# Side-chain chemistry of a minibinder against an McjB-domain protein

A binder at this site had to accommodate aromatic rings, charged side chains and exposed backbone groups together, burying surface without leaving polar atoms unpaired. The target was a microcin J25-processing protein McjB C-terminal domain-containing protein from Eubacteriales, and the starting design was a helical minibinder of 73 residues.

Target sequence: MELETLVRNFRKAIEDAQTNYEPGSFFRKFPTRQCGHTSDMLAQYLIDNGIGPITYVSGTYYGDDPEDSWHHAWLVLDGLVIDITGDQFRYHPAPLTFNIPVYIGPTAEFHRLFEVTPAGCSAHHGLERHWIHYHDLRSWYETILKYLV

Starting binder: RRSYYDKLMEELTEEFIKFMRENGASEVDIDVFKRNVDNVVFEDDDGKRFTSRERFEELLEFVIEYFKERILQ

All structures and binding effects were computed rather than measured, and may be mistaken. Each trial modified the current lead, the best design up to that point. Residues belong to the binder unless identified as the target's.

## Trial 1: D46G+F50Y

D46G+F50Y left predicted binding about the same and was not kept. Both positions lay in the loop after helix 2. Aspartate and glycine alike only grazed target R33 and W70, and neither ring at 50 found a steady partner.

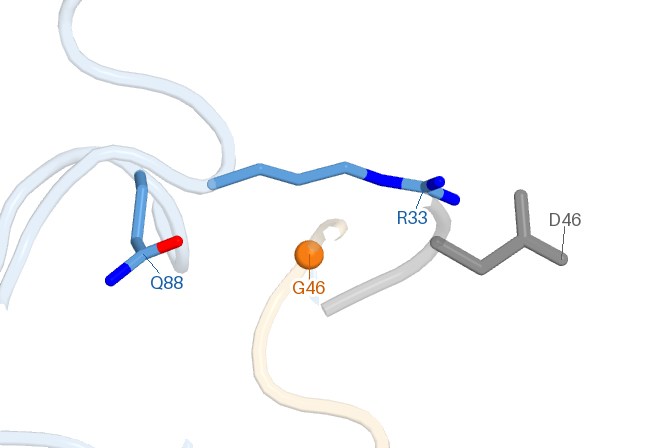
D46G near target R33 and Q88, with the old side chain gray, the new one orange and target residues blue. Throughout, dashed lines are the polar contacts of just the one model drawn; a bond that most other predictions lack is treated as absent in the text.

## Trial 2: V32I+F42Y

V32I+F42Y, in helix 2, was predicted to strengthen binding and became the current lead. The larger I32 retained valine's packing on target E128 and backbone hydrogen bond to target W131, while Y42 lost phenylalanine's contact with target H71. Nearby, N39 gained a backbone hydrogen bond to target H133. These contacts did not clearly explain the gain.

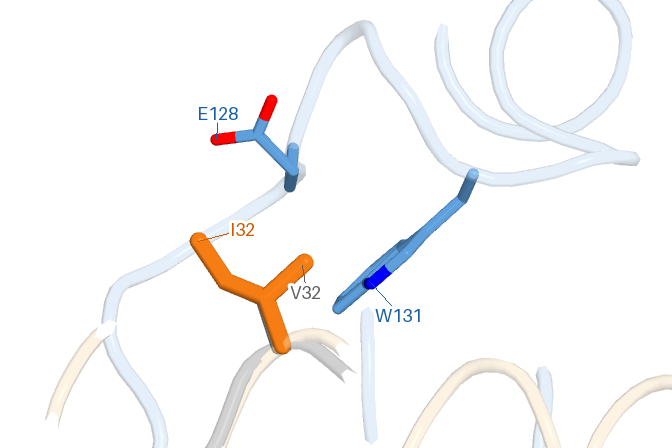
V32I beside target E128 and W131.

## Trial 3: D45P+R49K

With the loop mutations D45P+R49K, the modelled interface improved, and both were carried forward. The binder shifted, exchanging D45's salt bridge and backbone hydrogen bond with target R33 for P45's backbone bond to target K29 and packing on target H133. Arginine at 49 had engaged target H71, whereas lysine lay against target R33 and hydrogen-bonded to the target S69 backbone. Y42 now reached target H71. Proline may have stiffened the loop, but neither mutation was tested alone.

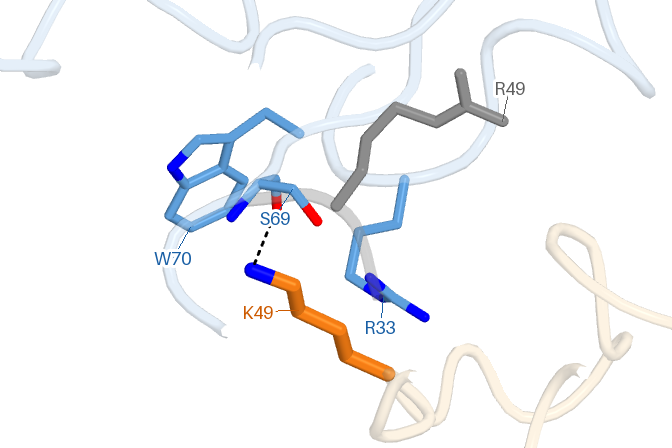
R49K with target R33, S69 and W70, the old binder superimposed on the new pose.

## Trial 4: F50Q+S52A

Predicted binding was essentially unchanged by F50Q+S52A, so the current lead stood. Loop residue F50 had only brushed target R33, and glutamine made no lasting contact. In helix 3, alanine lost the hydrogen bonds between S52 and target E67, suggesting that these exchanges cost little overall.

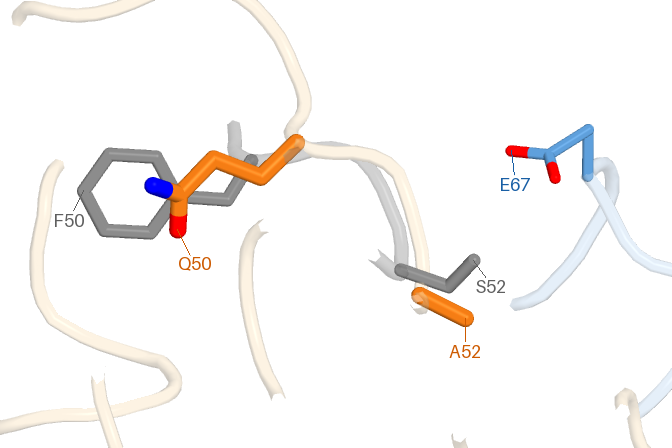
S52A and F50Q with target E67.

## Trial 5: N36E+D38S

N36E+D38S, in helix 2, was predicted to weaken binding and was dropped. E36 preserved asparagine's packing on target W131 and hydrogen bond to the target I132 backbone. D38 had hydrogen-bonded to target Y56 and S58, but the shorter serine kept only the latter bond and rested against the tyrosine. That loss or the new charge at 36 could have been responsible.

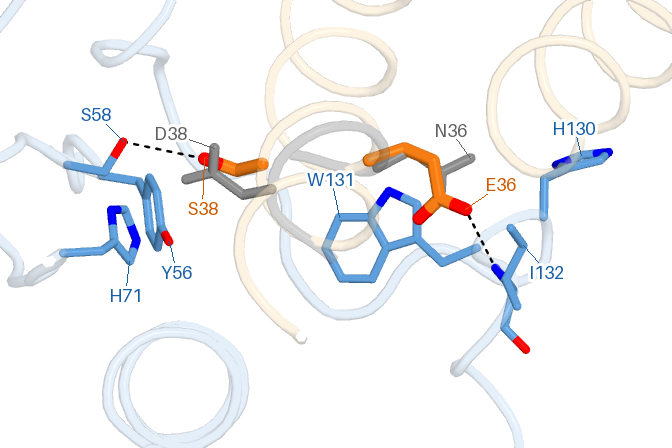
N36E and D38S among target Y56, S58, H71, H130, W131 and I132.

## Trial 6: R1Q+R35I

R1Q+R35I made little difference to predicted binding and was not adopted. At the N-terminus, Q1 lost the backbone hydrogen bond to target G63. In helix 2, R35 had formed a salt bridge with target D40 and hydrogen bonds to target G36 and Y56. Isoleucine instead nestled against target Y56, S122, H124 and W131, while N39 bonded to target D40, possibly compensating.

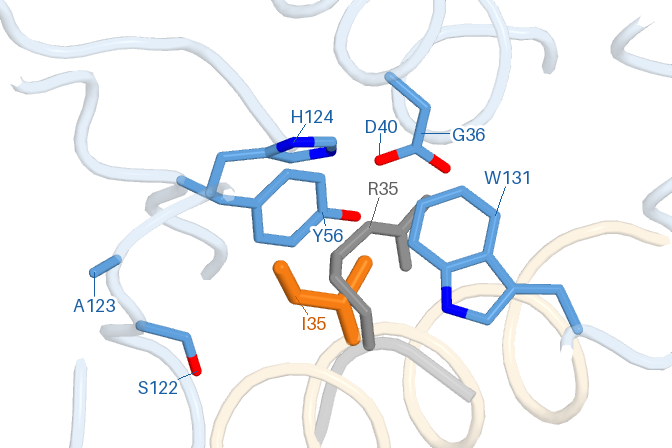
R35I amid target G36, D40, Y56, S122, A123, H124 and W131.

## Trial 7: K34F+R55L

Predicted binding was much weaker with K34F+R55L, which was discarded. The variant could not be placed reliably on the target. In the current lead, K34 in helix 2 donated hydrogen bonds to the backbone of target P118 and C121, which phenylalanine's ring cannot do. R55 in helix 3 had only skimmed target S69, making the lysine the likelier, though unproven, loss.

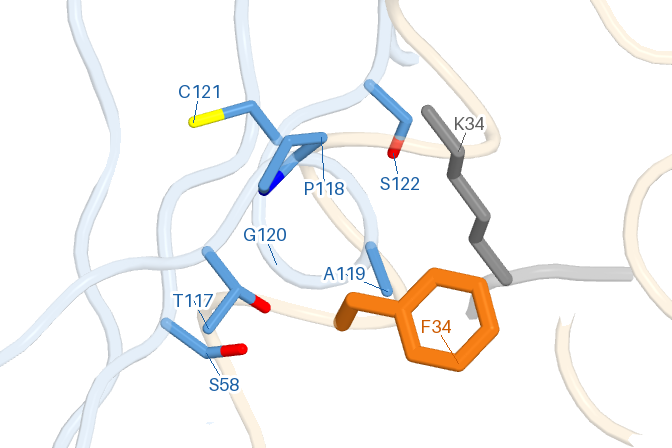
K34F near target S58 and T117 through S122, the variant superimposed on the earlier pose.

## Trial 8: R35L+N39Q

The modelled interface deteriorated with R35L+N39Q, and this helix 2 pair was set aside. Leucine replaced R35's polar bonds with packing much like isoleucine's. Q39 left asparagine's partner, target H133, to contact target H37 and W131 and hydrogen-bond to target D40. The binder also moved, losing contacts with target Y62 and G63. Since R1Q+R35I had been tolerated, losing the salt bridge seemed an insufficient explanation.

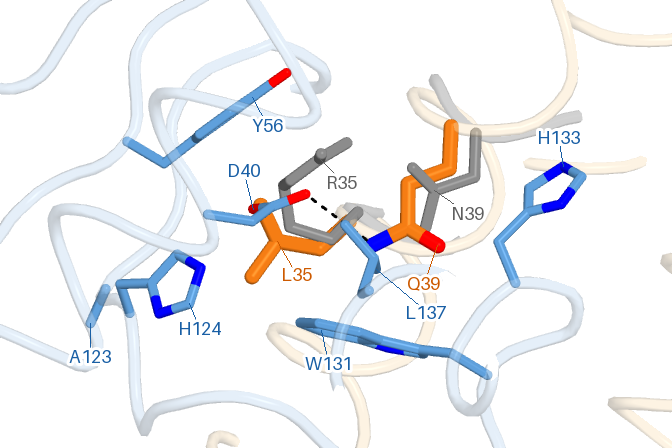
R35L and N39Q with target D40, Y56, A123, H124, W131, H133 and L137.

## Trial 9: N36M

N36M was predicted to diminish binding sharply and was not retained. Methionine still touched target W131 but lost the hydrogen bond to the target I132 backbone, and the binder's contacts with target Y62 and G63 disappeared. A longer, nonpolar side chain apparently fitted this helix 2 position poorly.

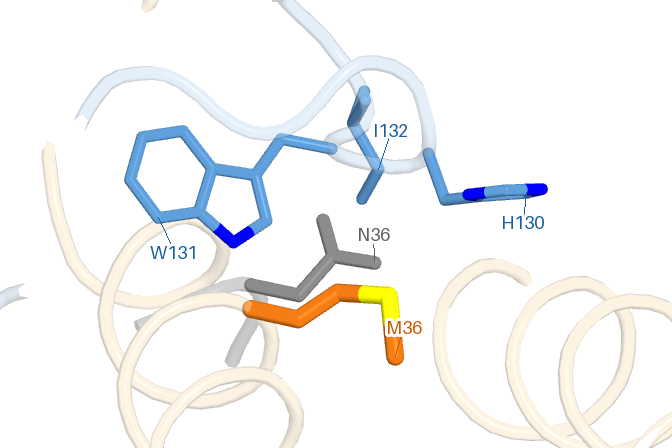
N36M beside target H130, W131 and I132.

## Trial 10: D6V

D6V, in helix 1, made predicted binding far weaker and was rejected. Aspartate had rested on target Y62, but valine had no stable partner. The binder shifted, with R1 and R2 releasing target G63 and Y62 as helix 3 met target H130 and I132. D6 may have helped position the N-terminal end.

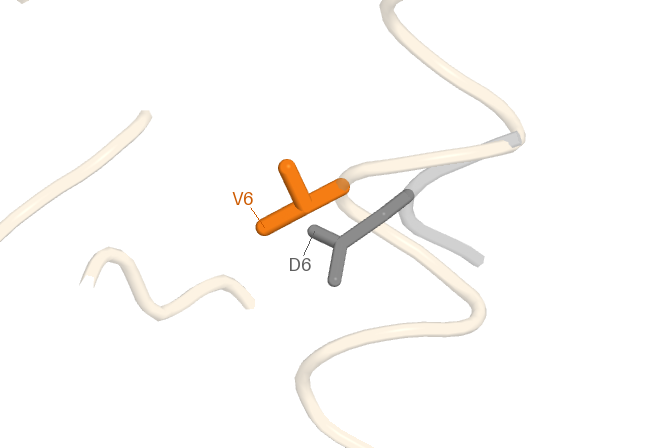
D6V, the old binder superimposed on the new pose, with no target residue near enough to draw.

## Trial 11: R70K

R70K had no appreciable effect on predicted binding, and arginine stayed. Both side chains carried a positive charge and made only glancing contact with target H130, consistent with a peripheral role for this end of helix 3.

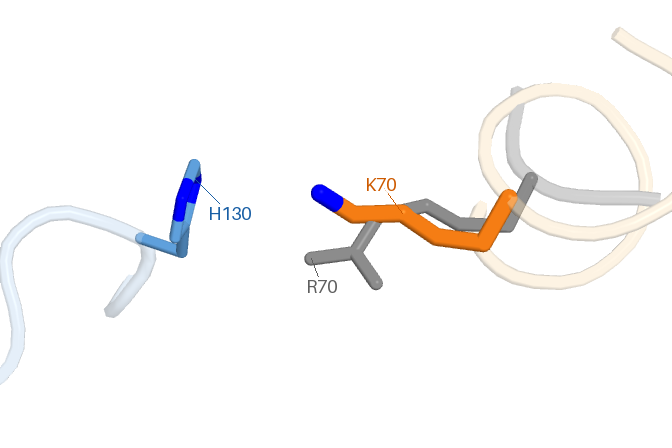
R70K near target H130.

## Trial 12: D38E

The modelled interface deteriorated severely with D38E, which was not kept. Glutamate preserved the charge and the hydrogen bond to target S58 but lost the bond to target Y56. The binder shifted and its contacts with target Y62 and G63 broke. Together with the serine variant, this suggested that aspartate's reach suited the two target hydroxyls.

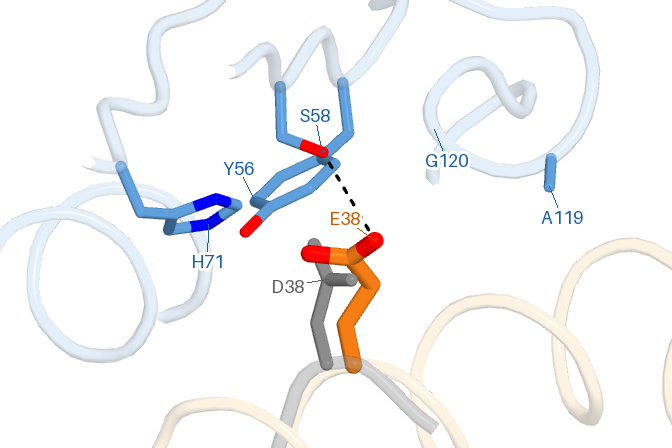
D38E with target Y56, S58, H71, A119 and G120.

## Trial 13: R1L+R35K

R1L+R35K was predicted to weaken binding greatly and was abandoned. No dependable binding pose emerged. Lysine retained the charge of R35 but lacked its broad guanidinium group, which may have mattered between target G36, D40 and Y56. However, isoleucine had been tolerated there, and R1, the backbone partner of target G63, had also changed, so the cause remained unclear.

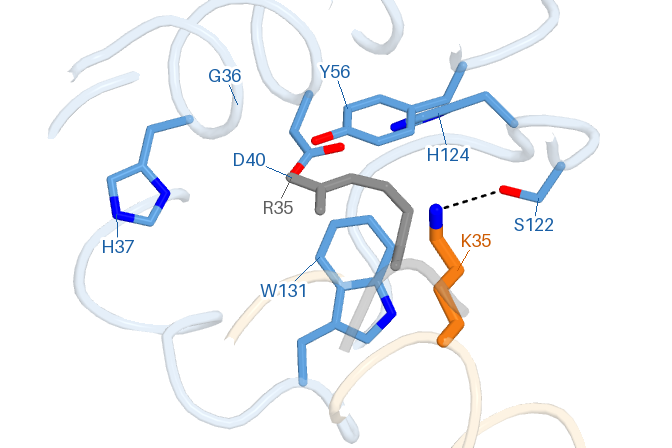
R35K with target G36, H37, D40, Y56, S122, H124 and W131.

## Trial 14: R2F+P45K

Predicted binding was far weaker with R2F+P45K, leaving the current lead in place. Near the N-terminus, F2 lost arginine's salt bridge with target E115 and most of its contact with target Y62. In the loop, K45 gave up proline's contacts with target K29 and H133 and only grazed the like-charged target R33. Either mutation could have contributed.

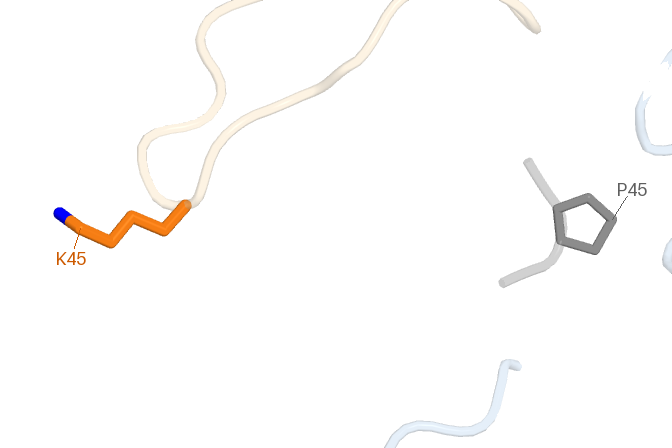
P45K, the old binder superimposed on the new pose, with no target residue within drawing range.

## Trial 15: N39R

N39R was predicted to boost binding and became the current lead. Asparagine had contacted target H133, whereas arginine extended from helix 2 to form a salt bridge with target D40 and hydrogen bonds to target Y56 and the target G36 backbone. R35 gave up its bonds to target G36 and D40 and instead engaged target S122, A123 and H124. The gain plausibly came from the two arginines covering adjoining polar patches.

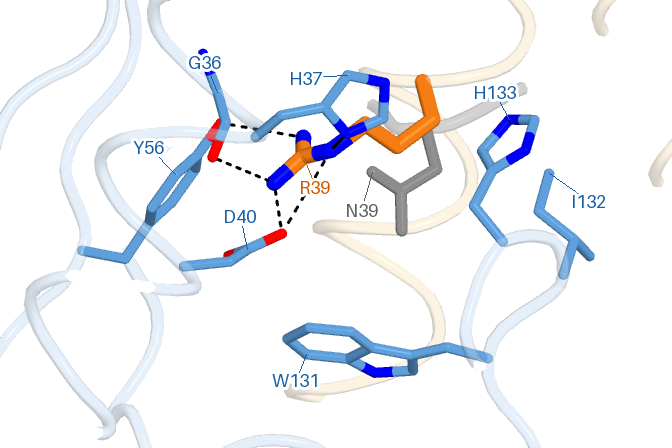
N39R among target G36, H37, D40, Y56, W131, I132 and H133.

## Trial 16: N36K

N36K was predicted to diminish binding substantially and was discarded. N36 in helix 2 now packed against target W131 and I132 without its earlier hydrogen bond, while lysine only brushed target H130 and W131. All three replacements tried here were longer than asparagine, suggesting a preference for a compact side chain.

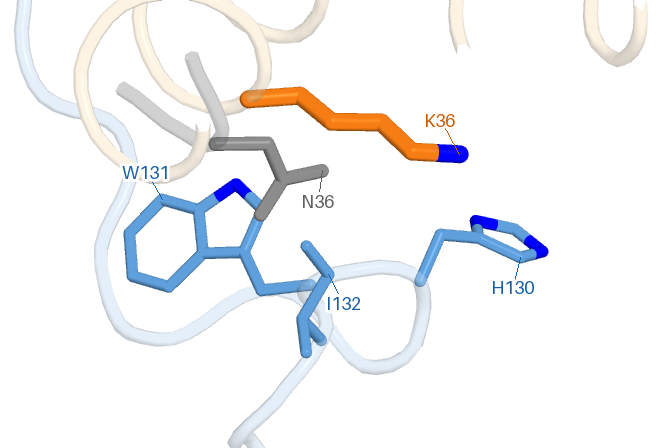
N36K beside target H130, W131 and I132.

## The final design

The best design came from trial 15 and carried V32I+N39R+F42Y+D45P+R49K. Its predicted binding was much stronger than the starting design's, and its interface was modelled with confidence.

Final binder: RRSYYDKLMEELTEEFIKFMRENGASEVDIDIFKRNVDRVVYEDPDGKKFTSRERFEELLEFVIEYFKERILQ

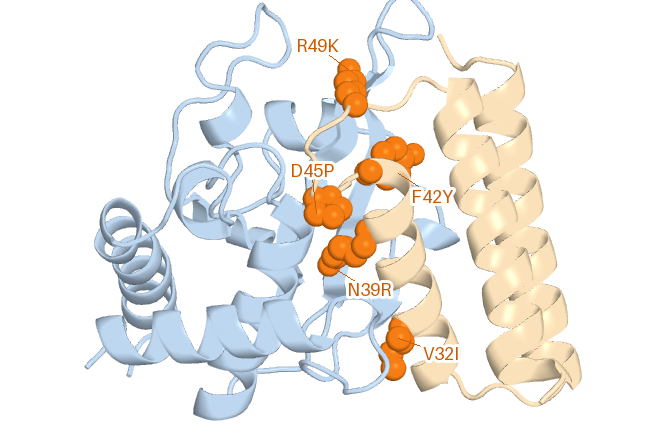
The final complex, with the target pale blue, the binder pale orange and side chains differing from the start as orange spheres.

## What the predictions favored

Helix 2 carried the core of the interface. The predictions favored arginine at 39 against target D40, aspartate at 38 between target Y56 and S58, and a compact asparagine at 36 against target W131 and I132. Lysine at 34 appeared well matched to the backbone of target P118 and C121. Position 35 retained arginine, although isoleucine was tolerated in one pairing before N39R.

At the edges, the predictions favored D6 against target Y62, with less direct support for R2 pairing with target E115. I32 with Y42, and P45 with K49, were supported only as pairs. Positions 46, 50, 52 and 70 tolerated the mutations tried.

The predictions argued against longer side chains at 36 or 38, valine at 6 and, less certainly, an aromatic ring at 34. Preserving charge alone was not enough, as reach and hydrogen-bond geometry also appeared to matter.